# Side-chain changes in an antibody Fv designed against an Actinomycetes RidA family protein

Target, a RidA family protein from Actinomycetes (residues unprefixed): MTLPFSTYRRAGNLVFLSGDVGFDKNGELVAGGLAAETTQTLANIDTKLQDLGLGLADVVSLTCYVTDITDKATMDGAYLEAFQGLPLPTRTTIEVSALPAGLSLEITAVAFDTGR

Starting Fv (heavy chain H: and light chain L:, each numbered sequentially): VH: EVQLVESGGGLVQPGRSLRLSCAASGFTFSSQLMHWVRQAPGKGLEWVSGINHKGNVADYADSVKGRFTISRDNAKNSLYLQMNSLRAEDTALYYCAKLPLFTYWGGHSSAYWGQGTLVTVSS VL: DIQMTQSPSSLSASVGDRVTITCRASQSIYSGLNWFQHKPGKAPKLLIYGASSLKSGVPSRFSGSGSGTDFTLTISSLQPEDFATYYCQQSDWTIIRTFGQGTKLEIK

Here is the predicted structure of the unmutated complex.
């Protein structure tokens, strides 16, 4: 058993995703600071949802974990750009003392599958 | 071409201090976790310390905690190791390194090492 | 902190032999285990990452297996250039990157 958790789980029409971070396709943290990290994190979430026939428009709730809350406006700008033209989910942003691998941002998502 | 160039090694007496530097080029230094790894004469590789991309999270091997401080200056593409209260057992070749990162989000296989800078702690 | 124990600490073998080196973590590191080859005067070279993934350009005679706490590096048919010291190195959820003590592989 490689990981002690699932990438996603369905509960009725809800899809719960494990947290994601600003790694590119090569597993490297993207350059450009928190703005670029936010953009890439949401793109990674969107990619996982597309594997399920869903997308960012189907996200109903986000929880954002940051290690520096004073940088929240930077995250907000990239977040709003990623959701441009889409319904906004509920969102909570929390400062934490640390994230895995010394990272600055992690985002978890819950999506709703409307049955398309 | 990726390069990591260490400097600042030398001969010092026990109880004294040294500061090592590492100049990085050929990759986006400011987005990478960076590490110091040492090898004492006739011994294996020992991880000494690591620091995150922003420089605000760091950790240390137990053998150096409280004596060594890792830092970085992303504007200068430079990594540092401040070594205080040096002991004979700190004698080693010190490498600046980028090491593989492997997490459930993914990982990378990139690993880069400098040539090392020799620190000798002797009376 | 996670401790990494390699076995054996040294090994004598002949060209053509199959060689197995083991590494045990003091707690589960899932698949976060890398293998390095180190020759005197050279930088360490990554062979295997993520327990079993072969680094591009590394010969296919090298393979890795295991997960959790127990890991193995295998060289299926030893070549003259494979005489070196081999290290396992953990990569867990932290910044810490602990090495095993090394396995010196010598020509018989």

All structures and binding outcomes here are computational predictions, not measurements.

## Round 1: H:S30E/H:V57F

H:S30 has no stable target contact, and H:V57 only grazes G102. H:S30E/H:V57F is predicted to leave the binder about as potent at binding as its parent, the starting Fv. H:F57 rests against A98 and H:E30 brushes A31, but the added contact brings no evident benefit. Neither change is kept.

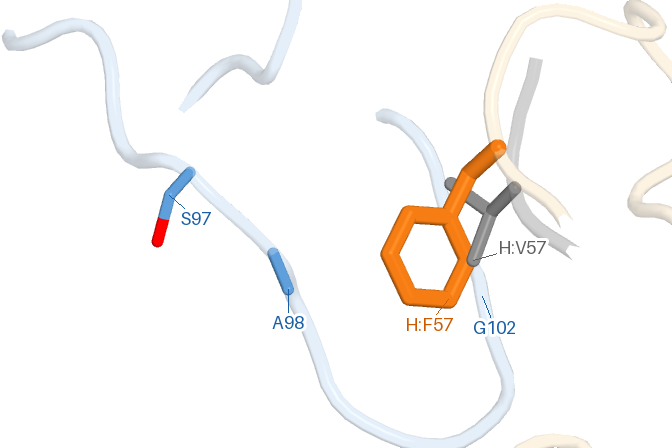
H:V57F, with the old side chain in gray, the new one in orange and target residues S97, A98 and G102 in blue. Each close-up shows one of several predicted models, with close polar atoms joined by dashes; the text follows the consensus of the predictions, so the two can differ.

## Round 2: H:K54L/L:S31W

H:K54 makes marginal contact with D71 and S104, as L:S31 does with T2. Introducing H:K54L/L:S31W increases predicted affinity. H:L54 lies against S104, L:W31 meets P100, and H:H53 gains a hydrogen bond to E37. Burying an indole against proline plausibly helps, although either change could be responsible. This design becomes the parent.

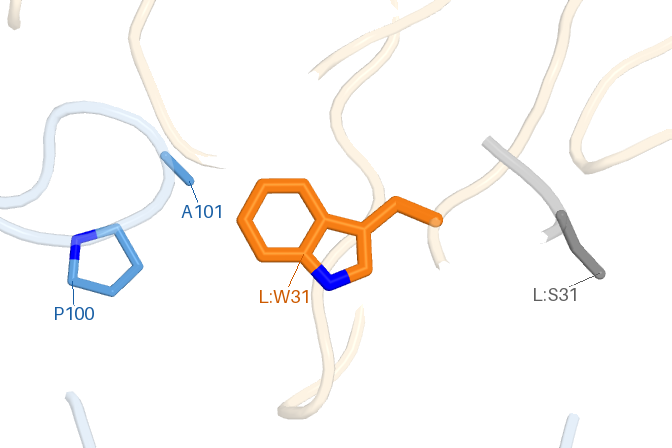
L:S31W near target P100 and A101, with the old binder superposed on the new pose.

## Round 3: H:S30E/H:L33F/H:H108N

H:S30 lacks a steady partner, H:L33 skims A101 and G102, and H:H108 leans on E28. With these changes, the complex is expected to form more readily. H:F33 covers A101, G102 and L103, H:N108 hydrogen-bonds to E28, and H:E30 contacts A31. Fuller nonpolar packing and an amide donor facing the carboxylate may both contribute. All three changes pass into the parent.

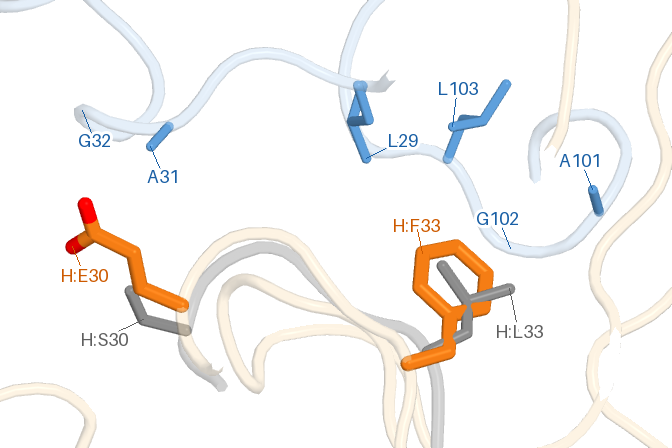
H:L33F and H:S30E with target L29, A31, G32 and A101–L103.

## Round 4: H:F33N/H:G106V

H:F33 covers A101–L103, while H:G106 sits lightly by F23 and G27. H:F33N/H:G106V is predicted to make the binder far less potent at binding. The complex cannot be modelled reliably, so the new contacts are unknown. Losing the aromatic ring or crowding CDR-H3 with valine could be the cause. The parent stands.

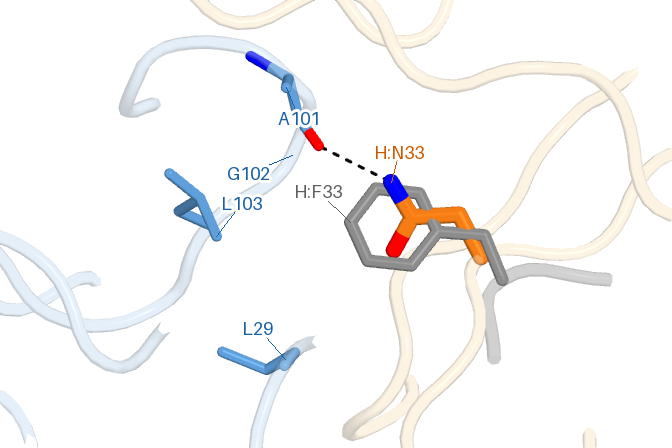
H:F33N with target L29 and A101–L103.

## Round 5: H:F33L/H:H53N

H:F33 lies across A101–L103, and H:H53 contacts L29 and hydrogen-bonds to E37. Introducing H:F33L/H:H53N lowers computed affinity. H:N53 preserves the L29 contact and the hydrogen bond, though it no longer presses against E37, and H:L33 scarcely reaches A101. Thinner packing after the removal of both rings is a likely explanation. Both changes are dropped.

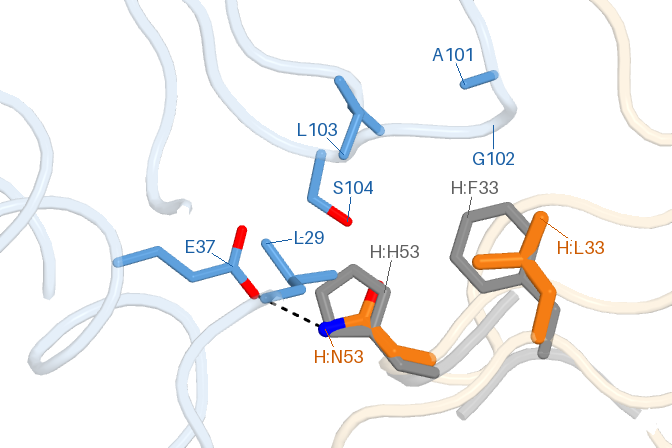
H:H53N and H:F33L with target L29, E37 and A101–S104.

## Round 6: H:S31K

H:S31, in CDR-H1, sits against target A31. If it becomes lysine, the complex is expected to form less readily. H:K31 still meets A31, so the contacts do not explain the decline; a long, charged side chain may be hard to accommodate here. Serine stays.

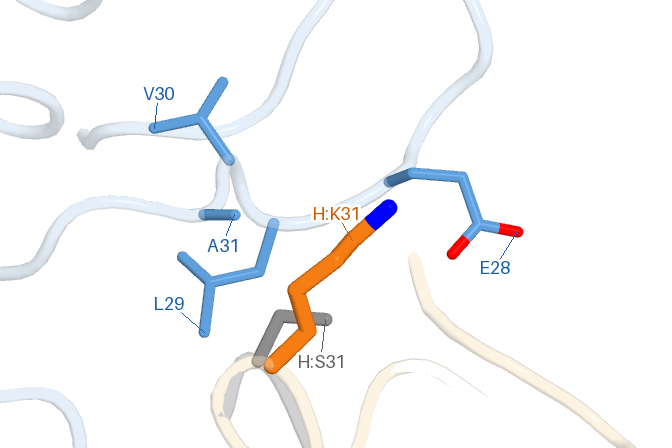
H:S31K beside target E28–A31.

## Round 7: H:L54R/H:T103S/L:I95T

H:L54 contacts G33, H:T103 rests on F23, and L:I95 grazes A101. Together, the changes are predicted to render the binder far less potent at binding. H:R54 forms a salt bridge with E37 and a hydrogen bond to S104, but the binder shifts and H:F33 loses G102 and L103. H:S103 only brushes M1 and F23, and L:T95 has no stable contact. The new polar pairing apparently cannot repay the lost packing, and the parent is retained.

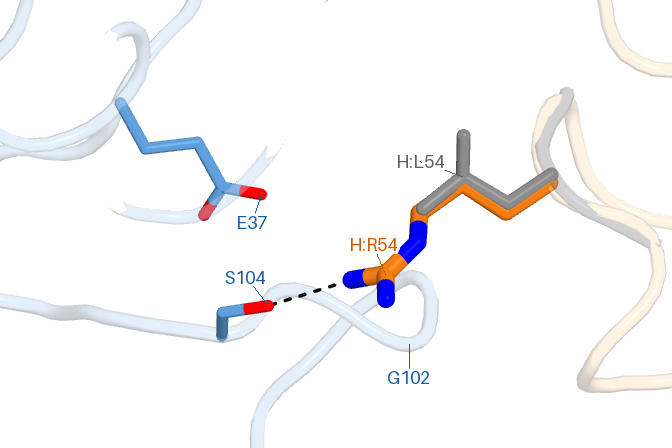
H:L54R with target E37, G102 and S104, the old binder superposed on the new pose.

## Round 8: H:L54F/H:G106S

H:L54 lies against G33, and H:G106 just reaches F23 and G27. Introducing H:L54F/H:G106S sharply decreases predicted affinity. H:F54 spreads over G33, L34, E37 and S104, and H:S106 presses on F23 and G27, yet neighboring H:G107 loses its backbone hydrogen bond with G27. Added bulk may displace CDR-H3, although the two effects cannot be separated. Neither change is kept.

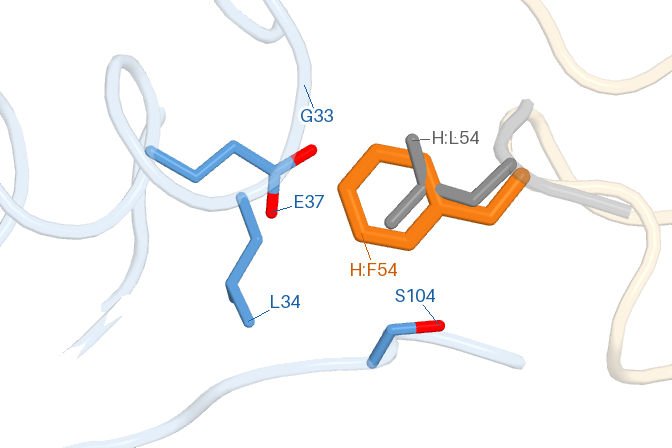
H:L54F among target G33, L34, E37 and S104.

## Round 9: H:T28I/H:L54I/H:G107S

H:T28 skims A31, H:L54 contacts G33, and H:G107 pairs backbone to backbone with G27. After these changes, the modelled complex forms less readily. H:I28 settles against A31, but H:I54 merely grazes S104, H:S107 loses the backbone bond, and H:N52 and H:N56 lose hydrogen bonds to S104. Altered loop geometry, from β-branching at H:54 or the loss of glycine, may be responsible. The parent is unchanged.

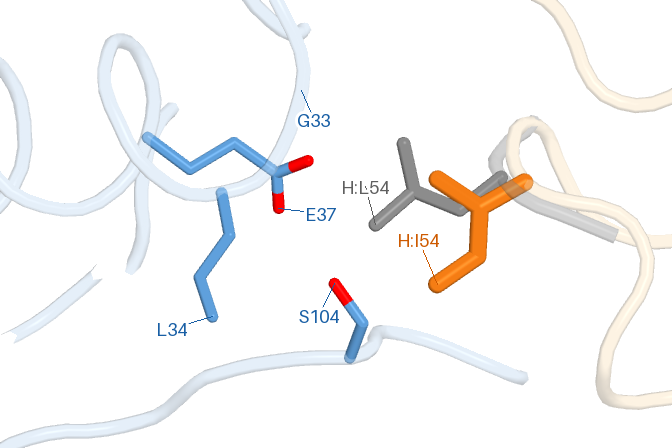
H:L54I with target G33, L34, E37 and S104.

## Round 10: H:Y104D

H:Y104, in CDR-H3, lies along L3, P4 and F5. H:Y104D is predicted to make the binder less potent at binding. Aspartate still meets L3 and F5 but loses P4. A short, charged side chain probably suits this nonpolar N-terminal stretch less well than a ring does. Tyrosine stays.

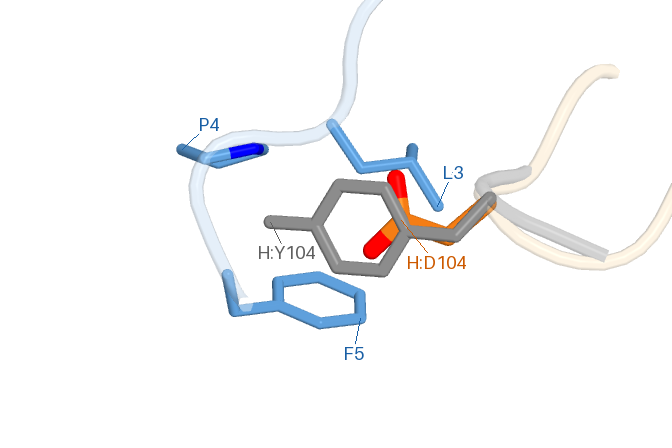
H:Y104D beside target L3, P4 and F5.

## Round 11: H:W105Y

H:W105 nestles among G19, D20, V21, F23, P100, L103 and E106, hydrogen-bonding to the G19 backbone. Introducing tyrosine greatly reduces computed affinity. H:Y105 keeps that bond and contacts F5, G19 and V21, but gives up the rest of the pocket. The indole's size and shape therefore seem to matter beyond its hydrogen bond. Tryptophan is retained.

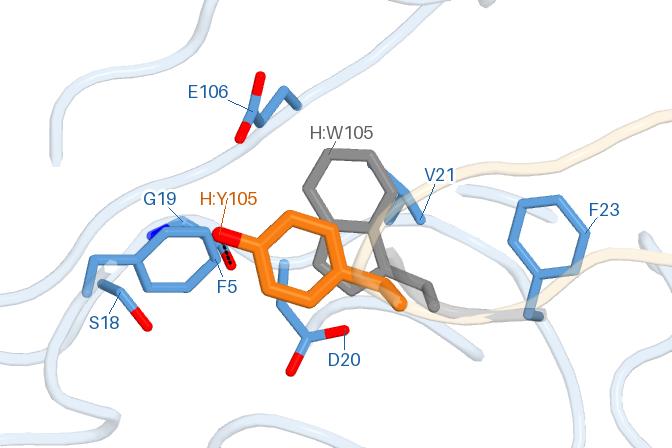
H:W105Y with target F5, S18–V21, F23 and E106.

## Round 12: H:Q32N/L:T94I

H:Q32 and L:T94 make only glancing contact with E28 and A101, respectively. With H:Q32N/L:T94I, the complex is expected to form far less readily. H:N32 has no steady partner, L:I94 still only brushes A101, and H:N56 loses contact with D68. These modest differences do not account for so large a decline. Both changes are discarded.

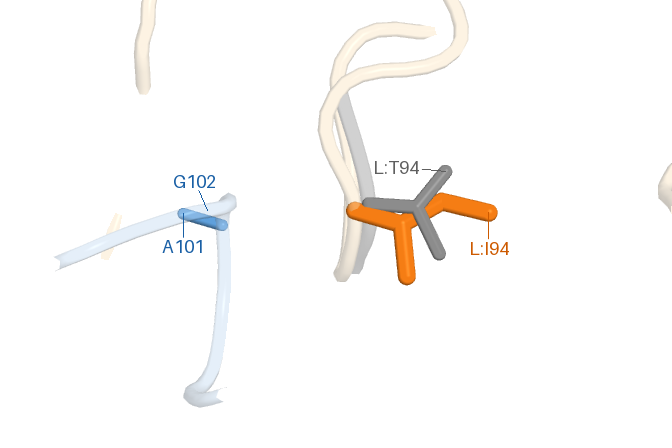
L:T94I near target A101 and G102.

## Round 13: H:S31L

H:S31 abuts target A31. H:S31L is predicted to render the binder far less potent at binding. Leucine also meets A31, but H:E30 loses its contact there, while H:L54 parts from G33 and H:N56 from D68. Taken with the lysine result, this suggests that the position needs a small side chain. The parent stands.

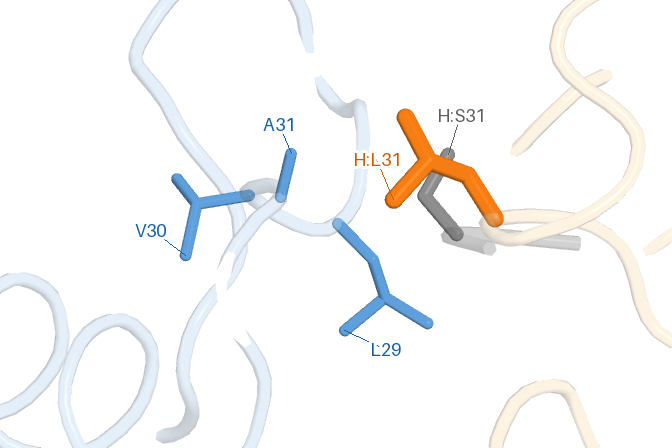
H:S31L beside target L29, V30 and A31.

## Round 14: H:G107N/L:T94K

H:G107 shares a backbone hydrogen bond with G27, and L:T94 grazes A101. Introducing H:G107N/L:T94K decreases predicted affinity. H:N107 loses the bond and only skims M1 and G27, while L:K94 remains at the fringe of A101. Serine at H:107 also lacks this bond, so glycine may permit the required backbone shape, though neither replacement is tested alone. The changes are not kept.

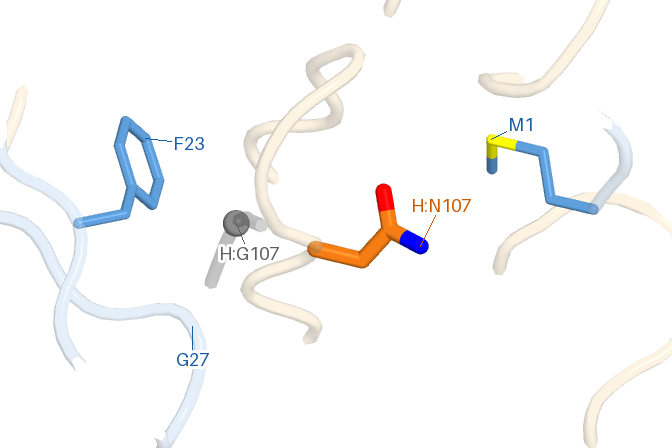
H:G107N with target M1, F23 and G27.

## Round 15: L:W93V

L:W93, in CDR-L3, hydrogen-bonds through its backbone to that of A101. If it becomes valine, the complex is expected to form more readily. The bond persists, H:L54 gains contact with S104, and H:F33 loses A101. The indole seems dispensable, and a smaller residue may let nearby loops settle, but the contacts do not clearly explain the gain. The change is kept.

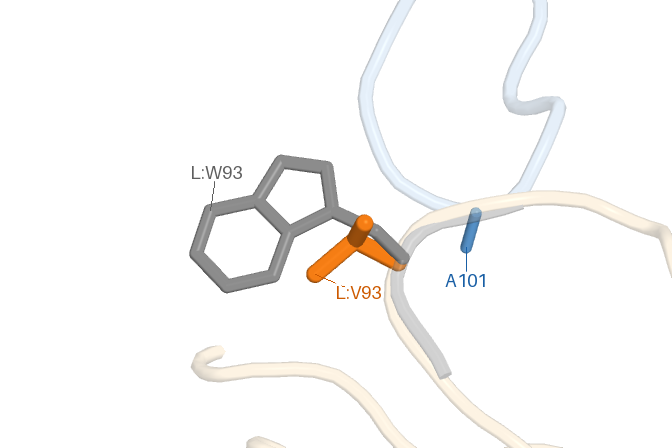
L:W93V beside target A101.

## Final design: H:S30E/H:L33F/H:K54L/H:H108N/L:S31W/L:W93V

The best design combines the changes of rounds 2, 3 and 15. It is predicted to bind far better than the starting Fv, and its interface is modelled with confidence.

Final Fv: VH: EVQLVESGGGLVQPGRSLRLSCAASGFTFESQFMHWVRQAPGKGLEWVSGINHLGNVADYADSVKGRFTISRDNAKNSLYLQMNSLRAEDTALYYCAKLPLFTYWGGNSSAYWGQGTLVTVSS VL: DIQMTQSPSSLSASVGDRVTITCRASQSIYWGLNWFQHKPGKAPKLLIYGASSLKSGVPSRFSGSGSGTDFTLTISSLQPEDFATYYCQQSDVTIIRTFGQGTKLEIK

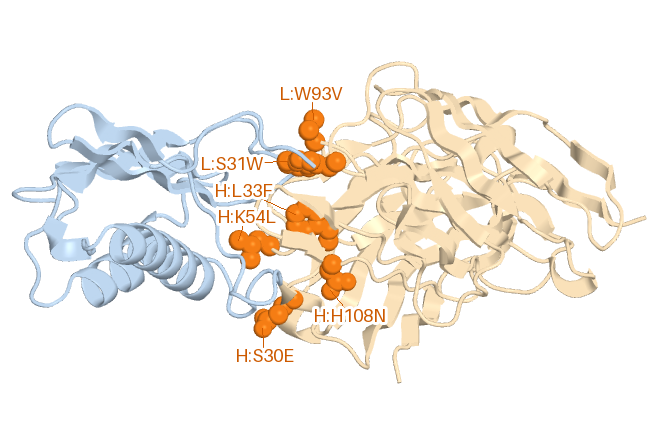
The whole final complex, with the target in pale blue, the binder in pale orange and side chains that differ from the start as orange spheres.

The predictions favor an aromatic core in CDR-H3, with tryptophan at H:105 filling the pocket around G19–F23 and L103, and tyrosine at H:104 covering the nonpolar N terminus. They also favor a small residue at H:31 and valine over tryptophan at L:93, where the backbone supplies the contact. Each of these preferences rests on changes made alone.

Less certain evidence from combined changes favors phenylalanine at H:33 against G102 and L103, tryptophan at L:31 against P100, and leucine at H:54 beside G33 and L34. Around them, polar side chains supply hydrogen bonds: H:H53 to E37, H:N52 and H:N56 to S104, and H:N108 to E28.

The predictions disfavor shrinking the central aromatics, enlarging H:S31 and, in the combinations tried, replacing H:G106 or H:G107 or making H:Q32N/L:T94I. An extra salt bridge or broader packing is not expected to help when it comes at the cost of the established pose or the backbone pairing with G27.